How does a small helical protein hold on to a surface where greasy side chains lie among lysine, arginine and aspartate? It has to cover the nonpolar patches without leaving nearby charges cut off from both water and partners. That is the problem posed by this site on a DUF86 domain-containing protein from Chloroflexota, here paired with a 75-residue minibinder. All structures and binding effects below are computed, and none is measured.

Target sequence: MSRDLQMFLDNMRDGCHKIIRYTQGMSRQEFFSNALVYDATLRNIEIIGEAAKHIPDSIHTQLPKIEWRKIVGLRDVVIHAYFGLDDNIIWDVVKNKIPEPLTQIEEIGNINDSSKQ

Starting binder: MRSDIKRILLDRLRELFPNADPSVESLLRILERADDESAAGIAAFIVEYFVDDEKEREEFFKLLDELDREIEEEQ

In silico complex, binder last:
């Protein structure tokens, strides 16, 4: 795996970890009332989407459970959503969509470590 | 002279969502405000998130691939 590819996968992994850590144990009301957590979460969605843009299609095929088009497209939504970002969509992403990319990226990292040994 | 990329995307999305709920409608408003490259990304998100039918999604992505080539040819 190239250094650039590993860097982009690491950025996605780290972004997912941050979102999970920031929002762990929060209710929906608490999340949307905490401007620091909300803004940090959106920033990490942007970082994840930007990193995903640099992941080649051959890797997308290896990780088909990751919804790559959604992840990249959501970045574009977030950067243009000054007054109209739908809270239901953001909450669904935080609660339901972040764990799968993280799990998938960690599994490919574990496979690579095993082959090194 | 060149395809109106946002209008093409919006026309196709209105066809897919003739009675768009408020979530889809708010995303369409964001798309209207964006540049063409971002509009393509926003359109991809809408289709992946809200369209259940795999054939409809793939037809839309063929359209996106066509429009992306037109953008690149202008560069």
């Amino acid at each position: 795996m190239s250094r650039d590819l590993q860097m982009f996968l690491d950025n996605m992994r780290d972004g997912c970890h941050k979102i999970i850590r920031y929002t762990q144990g929060m209710s929906r009301q608490e999340f949307f009332s905490n401007a620091l957590v909300y803004d940090a979460t959106l920033r990490n969605i942007e970082i994840i989407g930007e990193a995903a843009k640099h992941i080649p299609d051959s890797i997308h095929t290896q990780l088909p459970k990751i919804e790559w088009r959604k992840i990249v497209g959501l970045r574009d939504v977030v950067i243009h959503a000054y007054f109209g970002l739908d809270d239901n969509i953001i909450w669904d992403v935080v609660k339901n969509k972040i764990p799968e990319p993280l799990t998938q990226i960690e599994e490919i990292g574990n496979i690579n470590d095993s082959s090194k040994q | 002279m060149r395809s109106d990329i946002k209008r093409i995307l919006l026309d196709r999305l209105r066809e897919l969502f003739p009675n768009a709920d408020p979530s889809v409608e708010s995303l369409l408003r964001i798309l209207e405000r964006a540049d063409d490259e971002s509009a393509a990304g926003i359109a991809a998100f809408i289709v992946e998130y809200f369209v259940d039918d795999e054939k409809e999604r793939e037809e839309f992505f063929k359209l996106l691939d066509e429009l992306d080539r037109e953008i690149e040819e202008e560069q």

Each step makes changes to the parent, the best binder so far, and is compared with it.

What's the likely effect of S23T+S26A+R33Q+F50Y? In binder helix 2, S23 hydrogen-bonds to target D86, S26 has no steady contact and R33 grazes target Y82. In helix 3, F50 rests on target I89.

Result: Likely a loss in binding, so the parent stays. T23 bonds to the target's G84 backbone instead, Q33 loses touch and Y50 keeps I89. The binder shifts, gaining polar contacts with target K53 but giving up packing on H80, V77 and R69, which may be a poor trade.

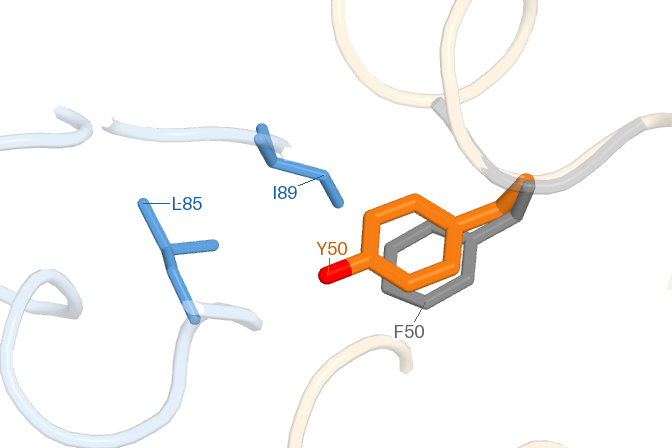
F50Y near target L85 and I89, with the old binder laid onto the new pose, the old side chain gray, the new one orange and the target blue. Here and below, any dashes link polar atoms that lie close in one sampled model; the description keeps to bonds found in a majority of the models.

Does I42H increase binding, decrease it or leave it unchanged? I42, in helix 3, lies against target D76 and V77.

Result: Sharply decreased, by prediction, with no reliable bound arrangement. A polar, flat ring probably suits the valine surface poorly.

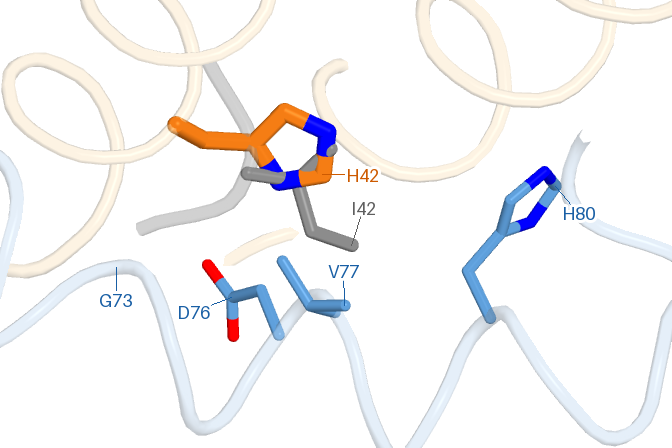
I42H near target G73, D76, V77 and H80.

Can you tell me whether A34N improves or worsens binding? A34, in the loop between helices 2 and 3, touches target H80.

Result: It is predicted to worsen it greatly, and the binder finds no convincing placement. Asparagine may be too large or polar for this spot, or may disturb the loop.

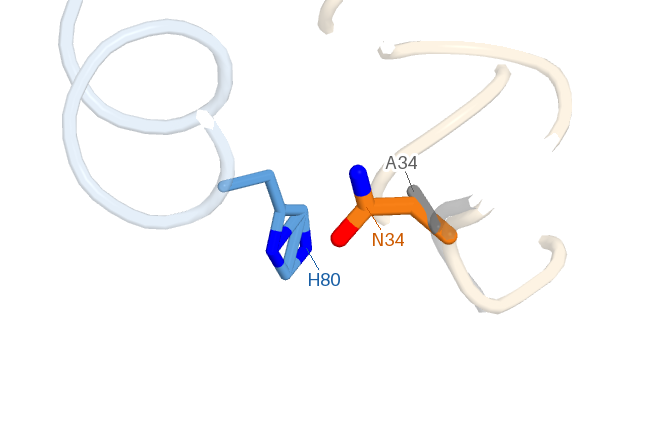
A34N near target H80, with the variant laid onto the earlier pose.

What should we expect from S26A+L27A+I30A+G41D? S26 has no lasting contact, L27 sits on target V77, I30 covers target H80 and A81, and G41 brushes target G73 and D76.

Result: Likely a large loss, with the pose left uncertain. The alanines strip nonpolar bulk from helix 2, while D41 would put a negative charge near target D76. Either could be responsible.

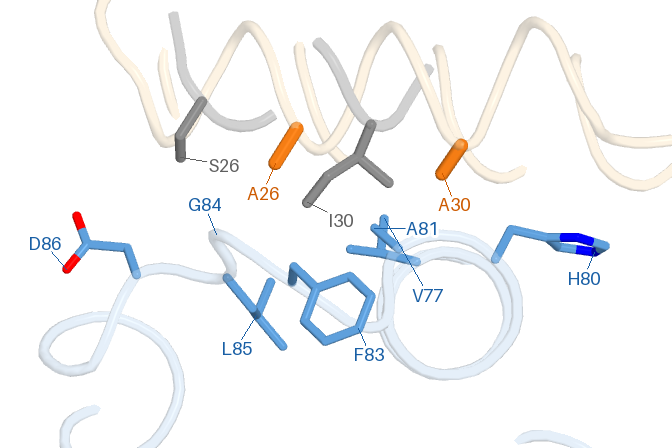
I30A and S26A near target V77, H80, A81 and G84.

How would you classify the effect of F45Y? F45, in helix 3, nestles among target K70, G73, L74, V77 and I89.

Result: Predicted binding is greatly decreased. Y45 keeps only L74 and I89, and binder I30 and A34 come off target H80. The largely nonpolar pocket seems to lack room or a partner for the added hydroxyl.

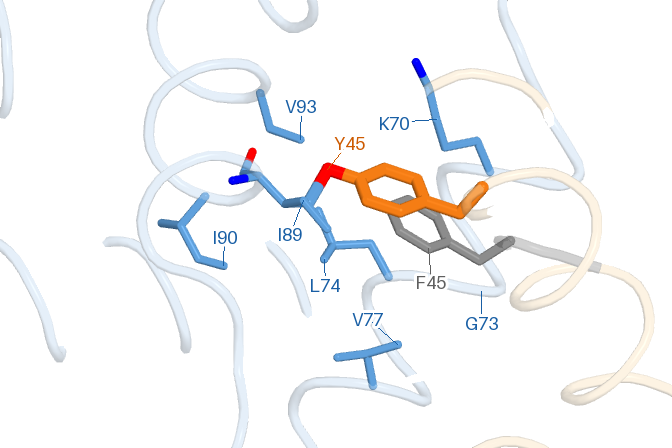
F45Y among target K70, G73, L74, V77 and I89.

Does Y49F improve or worsen binding? Y49, in helix 3, lies on target K70 and I89 and hydrogen-bonds to D92.

Result: It worsens it in the model. F49 still touches these residues but cannot hydrogen-bond to D92, the probable cost. The hydroxyl that seems unwelcome at binder position 45 has a partner here.

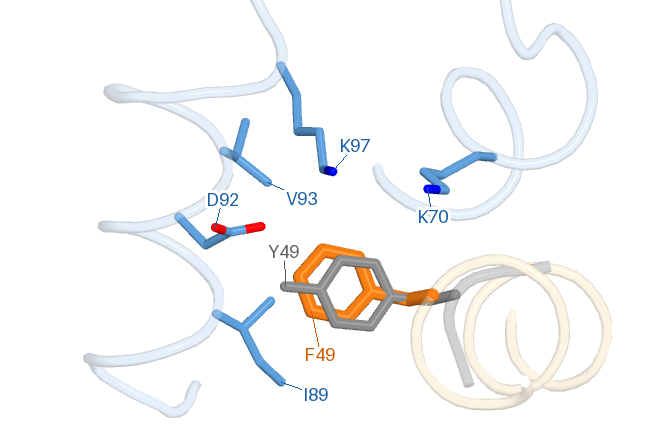
Y49F near target K70, I89 and D92.

What's the likely effect of E48L? E48, in helix 3, leans on target K70.

Result: Likely a gain, and this becomes the parent. L48 contacts both target R69 and K70. Their charged tips sit on long hydrocarbon stems, which leucine probably covers better than glutamate does. Although close to lysine, E48 made no steady salt bridge.

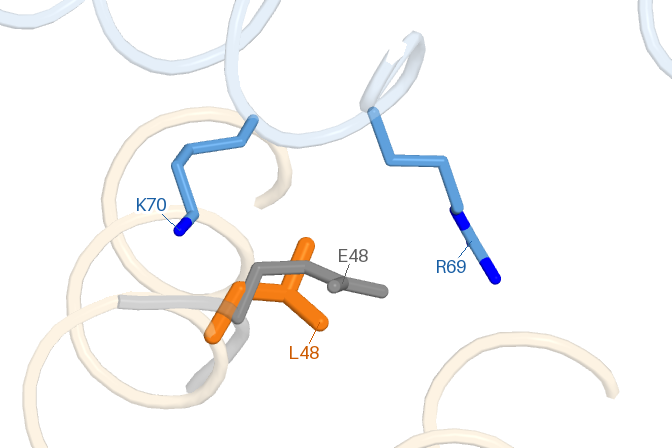
E48L beside target R69 and K70.

Is binding increased, decreased or unchanged by D21S+S26N+G41N+D68E? Loop residue D21, S26 and helix 4's D68 have no steady target contact, and G41 only skims target G73 and D76.

Result: Increased, by prediction, and all four changes pass into the parent. N26 hydrogen-bonds to the target's G84 backbone. N41 lies against V72 and D76 and hydrogen-bonds to the latter, while the longer E68 reaches R69 for a salt bridge. S21 stays out of contact. The new polar pairings plausibly help, though their shares cannot be separated.

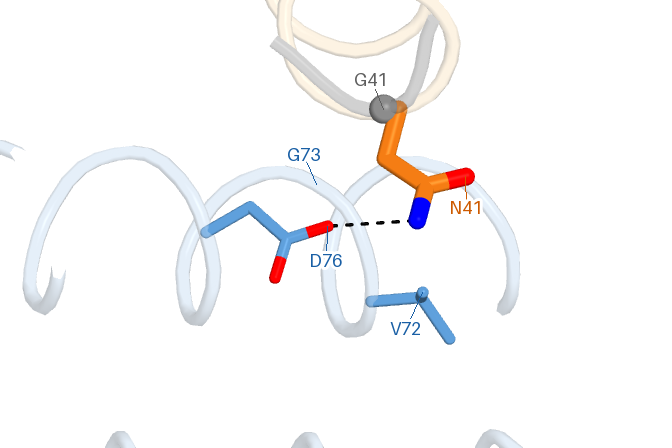
G41N near target V72, G73 and D76.

Would N26F+A34S+I42L+L48F improve or worsen binding? N26 bonds to the target's G84 backbone, A34 touches H80, I42 meets D76 and V77, and L48 covers R69 and K70.

Result: It is expected to worsen it greatly. F26 trades the hydrogen bond for packing on target A81 and G84, and S34 lets go of H80. L42 keeps its partners, while F48 leaves R69 for E67, K70 and K97. Binder S23 also loses target D86. The added aromatic surface apparently fails to repay these disruptions.

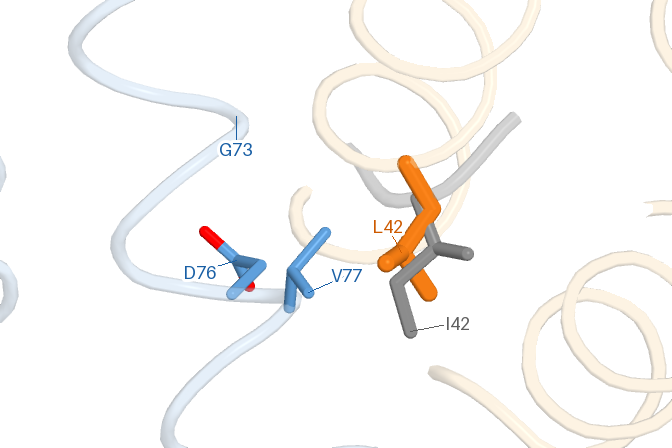
I42L near target G73, D76 and V77.

What is N26L+I30L+F45L+L48V likely to do? N26 holds the target's G84 backbone, I30 spans V77, H80 and A81, F45 fills the pocket by L74, and L48 rests on R69 and K70.

Result: Likely a large loss, with no dependable pose. Every replacement is nonpolar, but together they remove a hydrogen-bonding group and reshape several packing surfaces, suggesting that greasiness alone is insufficient.

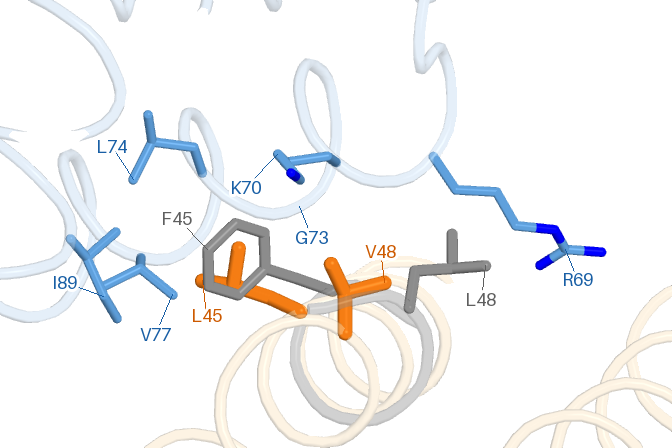
F45L and L48V near target R69, K70, L74, V77 and I89.

How would you classify M1S? M1, at the binder's tip, has no steady target contact.

Result: Predicted binding is essentially unchanged, and the parent stays. S1 is also off the interface. Binder L27 gains target I89 and binder D65 loses its salt bridge to target R69, shifts with no clear link to this change.

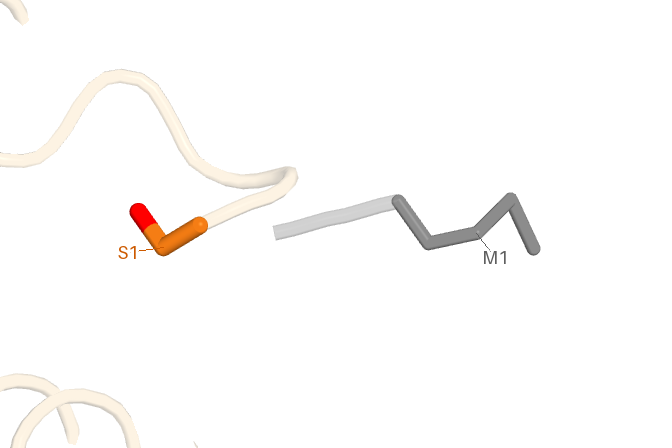
M1S, with the old binder laid onto the new pose and no target residue near enough to draw.

Does I8V help or hurt binding? I8, in helix 1, makes no lasting contact with the target.

Result: Neither; it looks neutral in the model and is not kept. V8 is likewise out of contact, so trimming a methyl group probably goes unfelt at the interface.

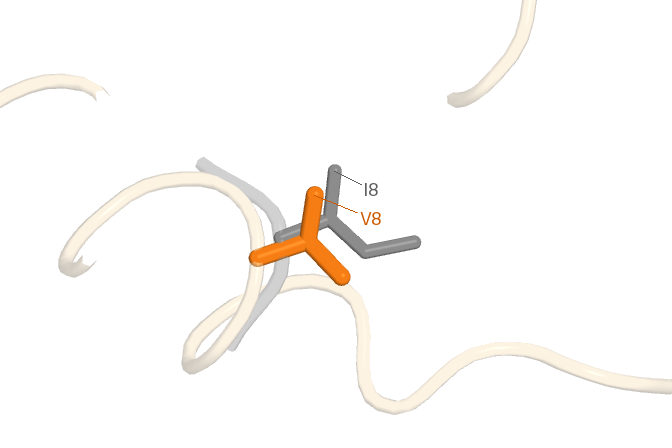
I8V, with no target residue near enough to draw.

What's the likely effect of N26R+L48S+F61V+E73A? N26 bonds to the target's G84 backbone, L48 covers R69 and K70, and helix 4's F61 also lies on R69. Binder E73 has no steady contact.

Result: Likely a loss. R26 swaps the backbone bond for a salt bridge to target D86, but S48 keeps only K70 and V61 scarcely reaches R69. Thinner cover over that arginine may outweigh the new charge pair.

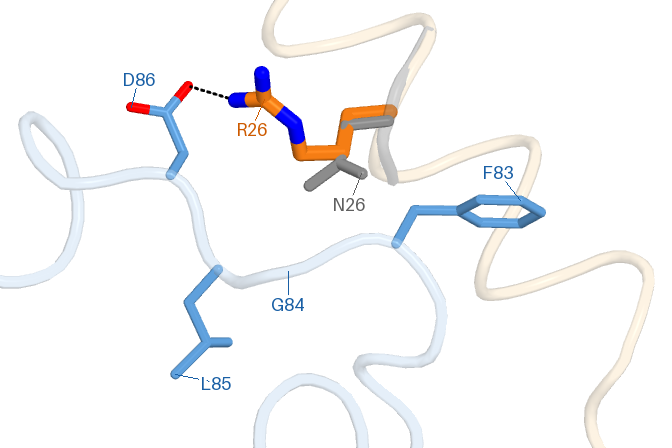
N26R near target F83, G84, L85 and D86.

Does D35E+I42W+F61M+E68D increase or decrease binding, or neither? Loop residue D35 grazes target H80 and I42 sits on D76 and V77. F61 and E68 meet target R69, through packing and a salt bridge respectively.

Result: Greatly decreased, by prediction, with no trustworthy placement. Tryptophan may crowd the space isoleucine fills, and the shorter D68 may fall short of R69, but neither is tested alone.

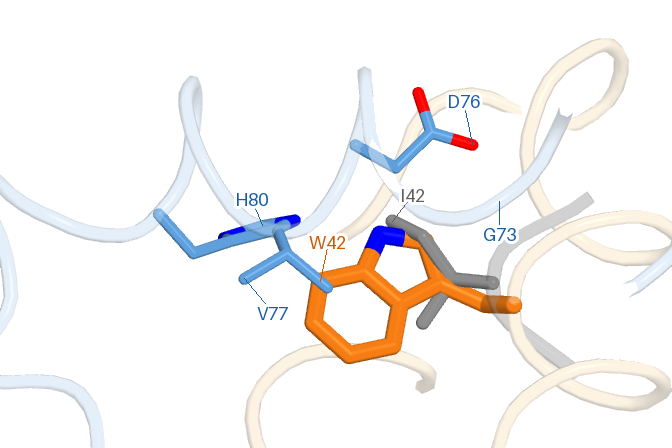
I42W near target G73, D76, V77 and H80.

Can you tell me whether S23Y+D35Y+F45M+Y49F improves or worsens binding? S23 bonds to target D86, D35 brushes H80, F45 occupies the pocket by L74, and Y49 touches I89 and bonds to D92.

Result: It is predicted to worsen it greatly, leaving the pose unresolved. Y49F is already unfavorable alone, and exchanging the rigid F45 ring for flexible methionine may add to the cost.

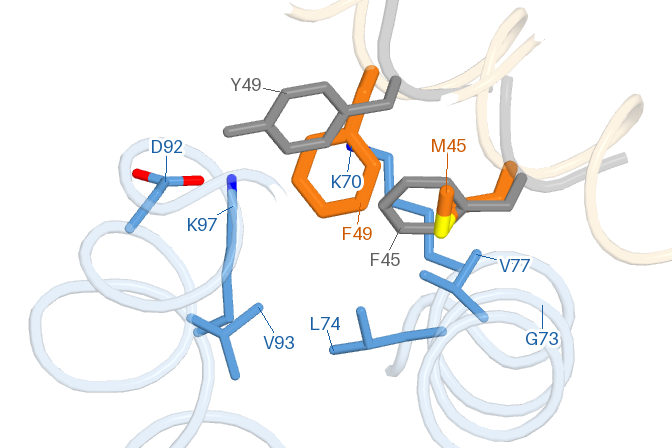
F45M and Y49F near target K70, L74, V77 and D92.

What should we expect from N26I+A34V+S38Y+F50Y? N26 bonds to the target's G84 backbone, A34 touches H80, helix 3's S38 lies against D76, and F50 rests on I89.

Result: Likely a large loss. I26 lies on target F83 and G84, V34 keeps H80, Y38 spans D76 and H80, and Y50 adds a hydrogen bond to D86. Yet the hydrogen bonds from binder positions 23 and 26 disappear, I30 leaves target V77, and F45 leaves K70. The bulkier side chains may unseat the established fit.

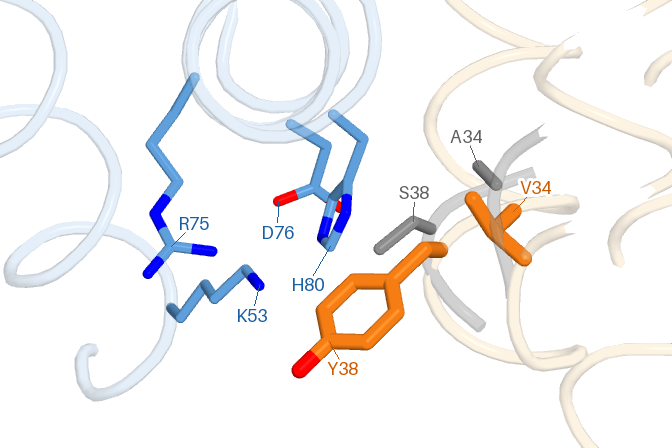
S38Y and A34V near target K53, R75, D76 and H80.

How would you classify I42L on its own? I42 lies against target D76 and V77.

Result: Predicted binding is greatly decreased. L42 touches the same residues, but binder I30 loses target V77 and A34 loses H80, while S38 goes from packing against D76 to hydrogen-bonding with it. Leucine matches isoleucine in size but branches farther from the backbone, so shape probably matters here. This change could account for much of the loss with N26F+A34S+I42L+L48F.

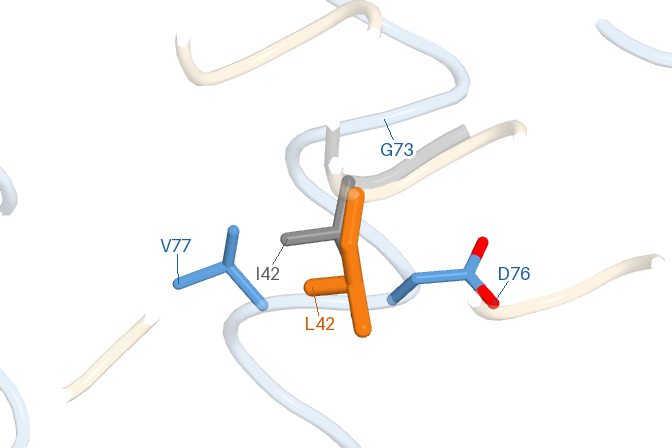
I42L by itself near target G73, D76 and V77.

Does R33Q+E37R+F50L+E68A improve or worsen binding? In this parent R33 lies on target F83, E37 skims K53 and D76, F50 rests on I89, and E68 pairs with R69.

Result: It worsens it in the model. Q33 merely grazes target H80, and R37, L50 and A68 have no steady contacts. Binder L27 picks up target I89 and N26 bonds to the D86 backbone, apparently too little to replace the lost packing and salt bridge.

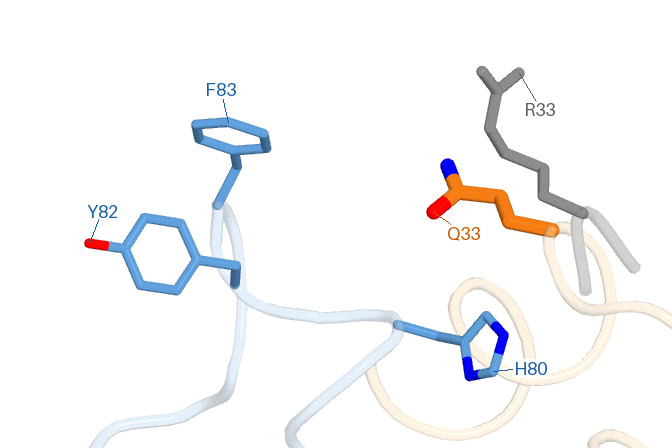
R33Q near target H80, Y82 and F83.

What's the likely effect of R29V+S38Y+F45I+F61Q? R29, in helix 2, lies on target F83, S38 meets D76, F45 fills the pocket by L74, and F61 covers R69.

Result: Likely a large loss, with no credible bound pose. Losing both phenylalanine rings is a plausible cause, though the other changes may contribute.

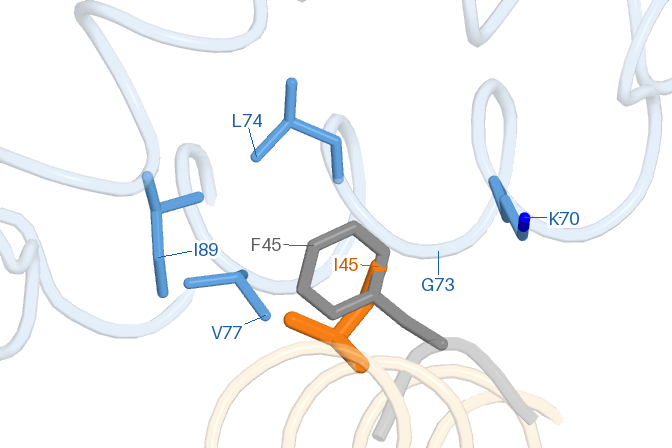
F45I among target K70, G73, L74, V77 and I89.

Which design comes out best? It is the starting binder with D21S+S26N+G41N+E48L+D68E. Its interface is modelled with confidence, and it is predicted to bind far better than the start.

Final binder: MRSDIKRILLDRLRELFPNASPSVENLLRILERADDESAANIAAFIVLYFVDDEKEREEFFKLLDELEREIEEEQ

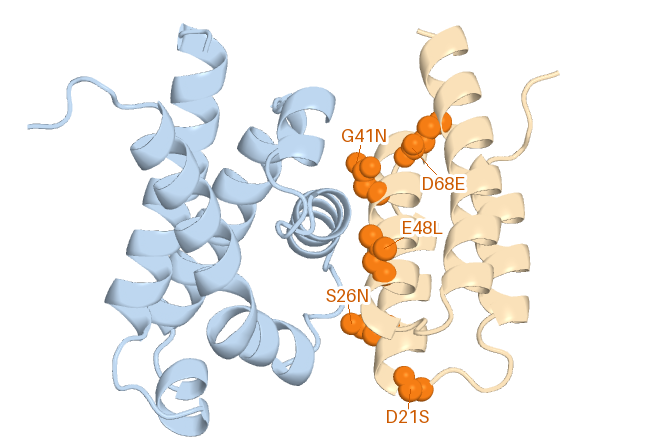
The whole final complex, with the target pale blue, the binder pale orange and side chains that differ from the start as orange spheres.

What does this target want from a binder? The predictions favor a closely fitted nonpolar center: phenylalanine at binder position 45 among target G73, L74, V77 and I89, isoleucine at 42 against D76 and V77, and a small alanine at 34 by H80. Binder L27, I30, F50 and F61 extend this packing, though they are changed only in combinations. Leucine at 48 is favored over glutamate against target R69 and K70.

Around that center, the predictions favor polar groups that reach a partner, most clearly binder Y49 with target D92. Binder N26 with the target's G84 backbone, N41 with D76 and E68 with R69 are supported as a group, alongside the existing bond from binder S23 to target D86. They argue against adding a hydroxyl at 45, removing the one at 49, putting asparagine at 34, or replacing I42, even with a residue as similar as leucine.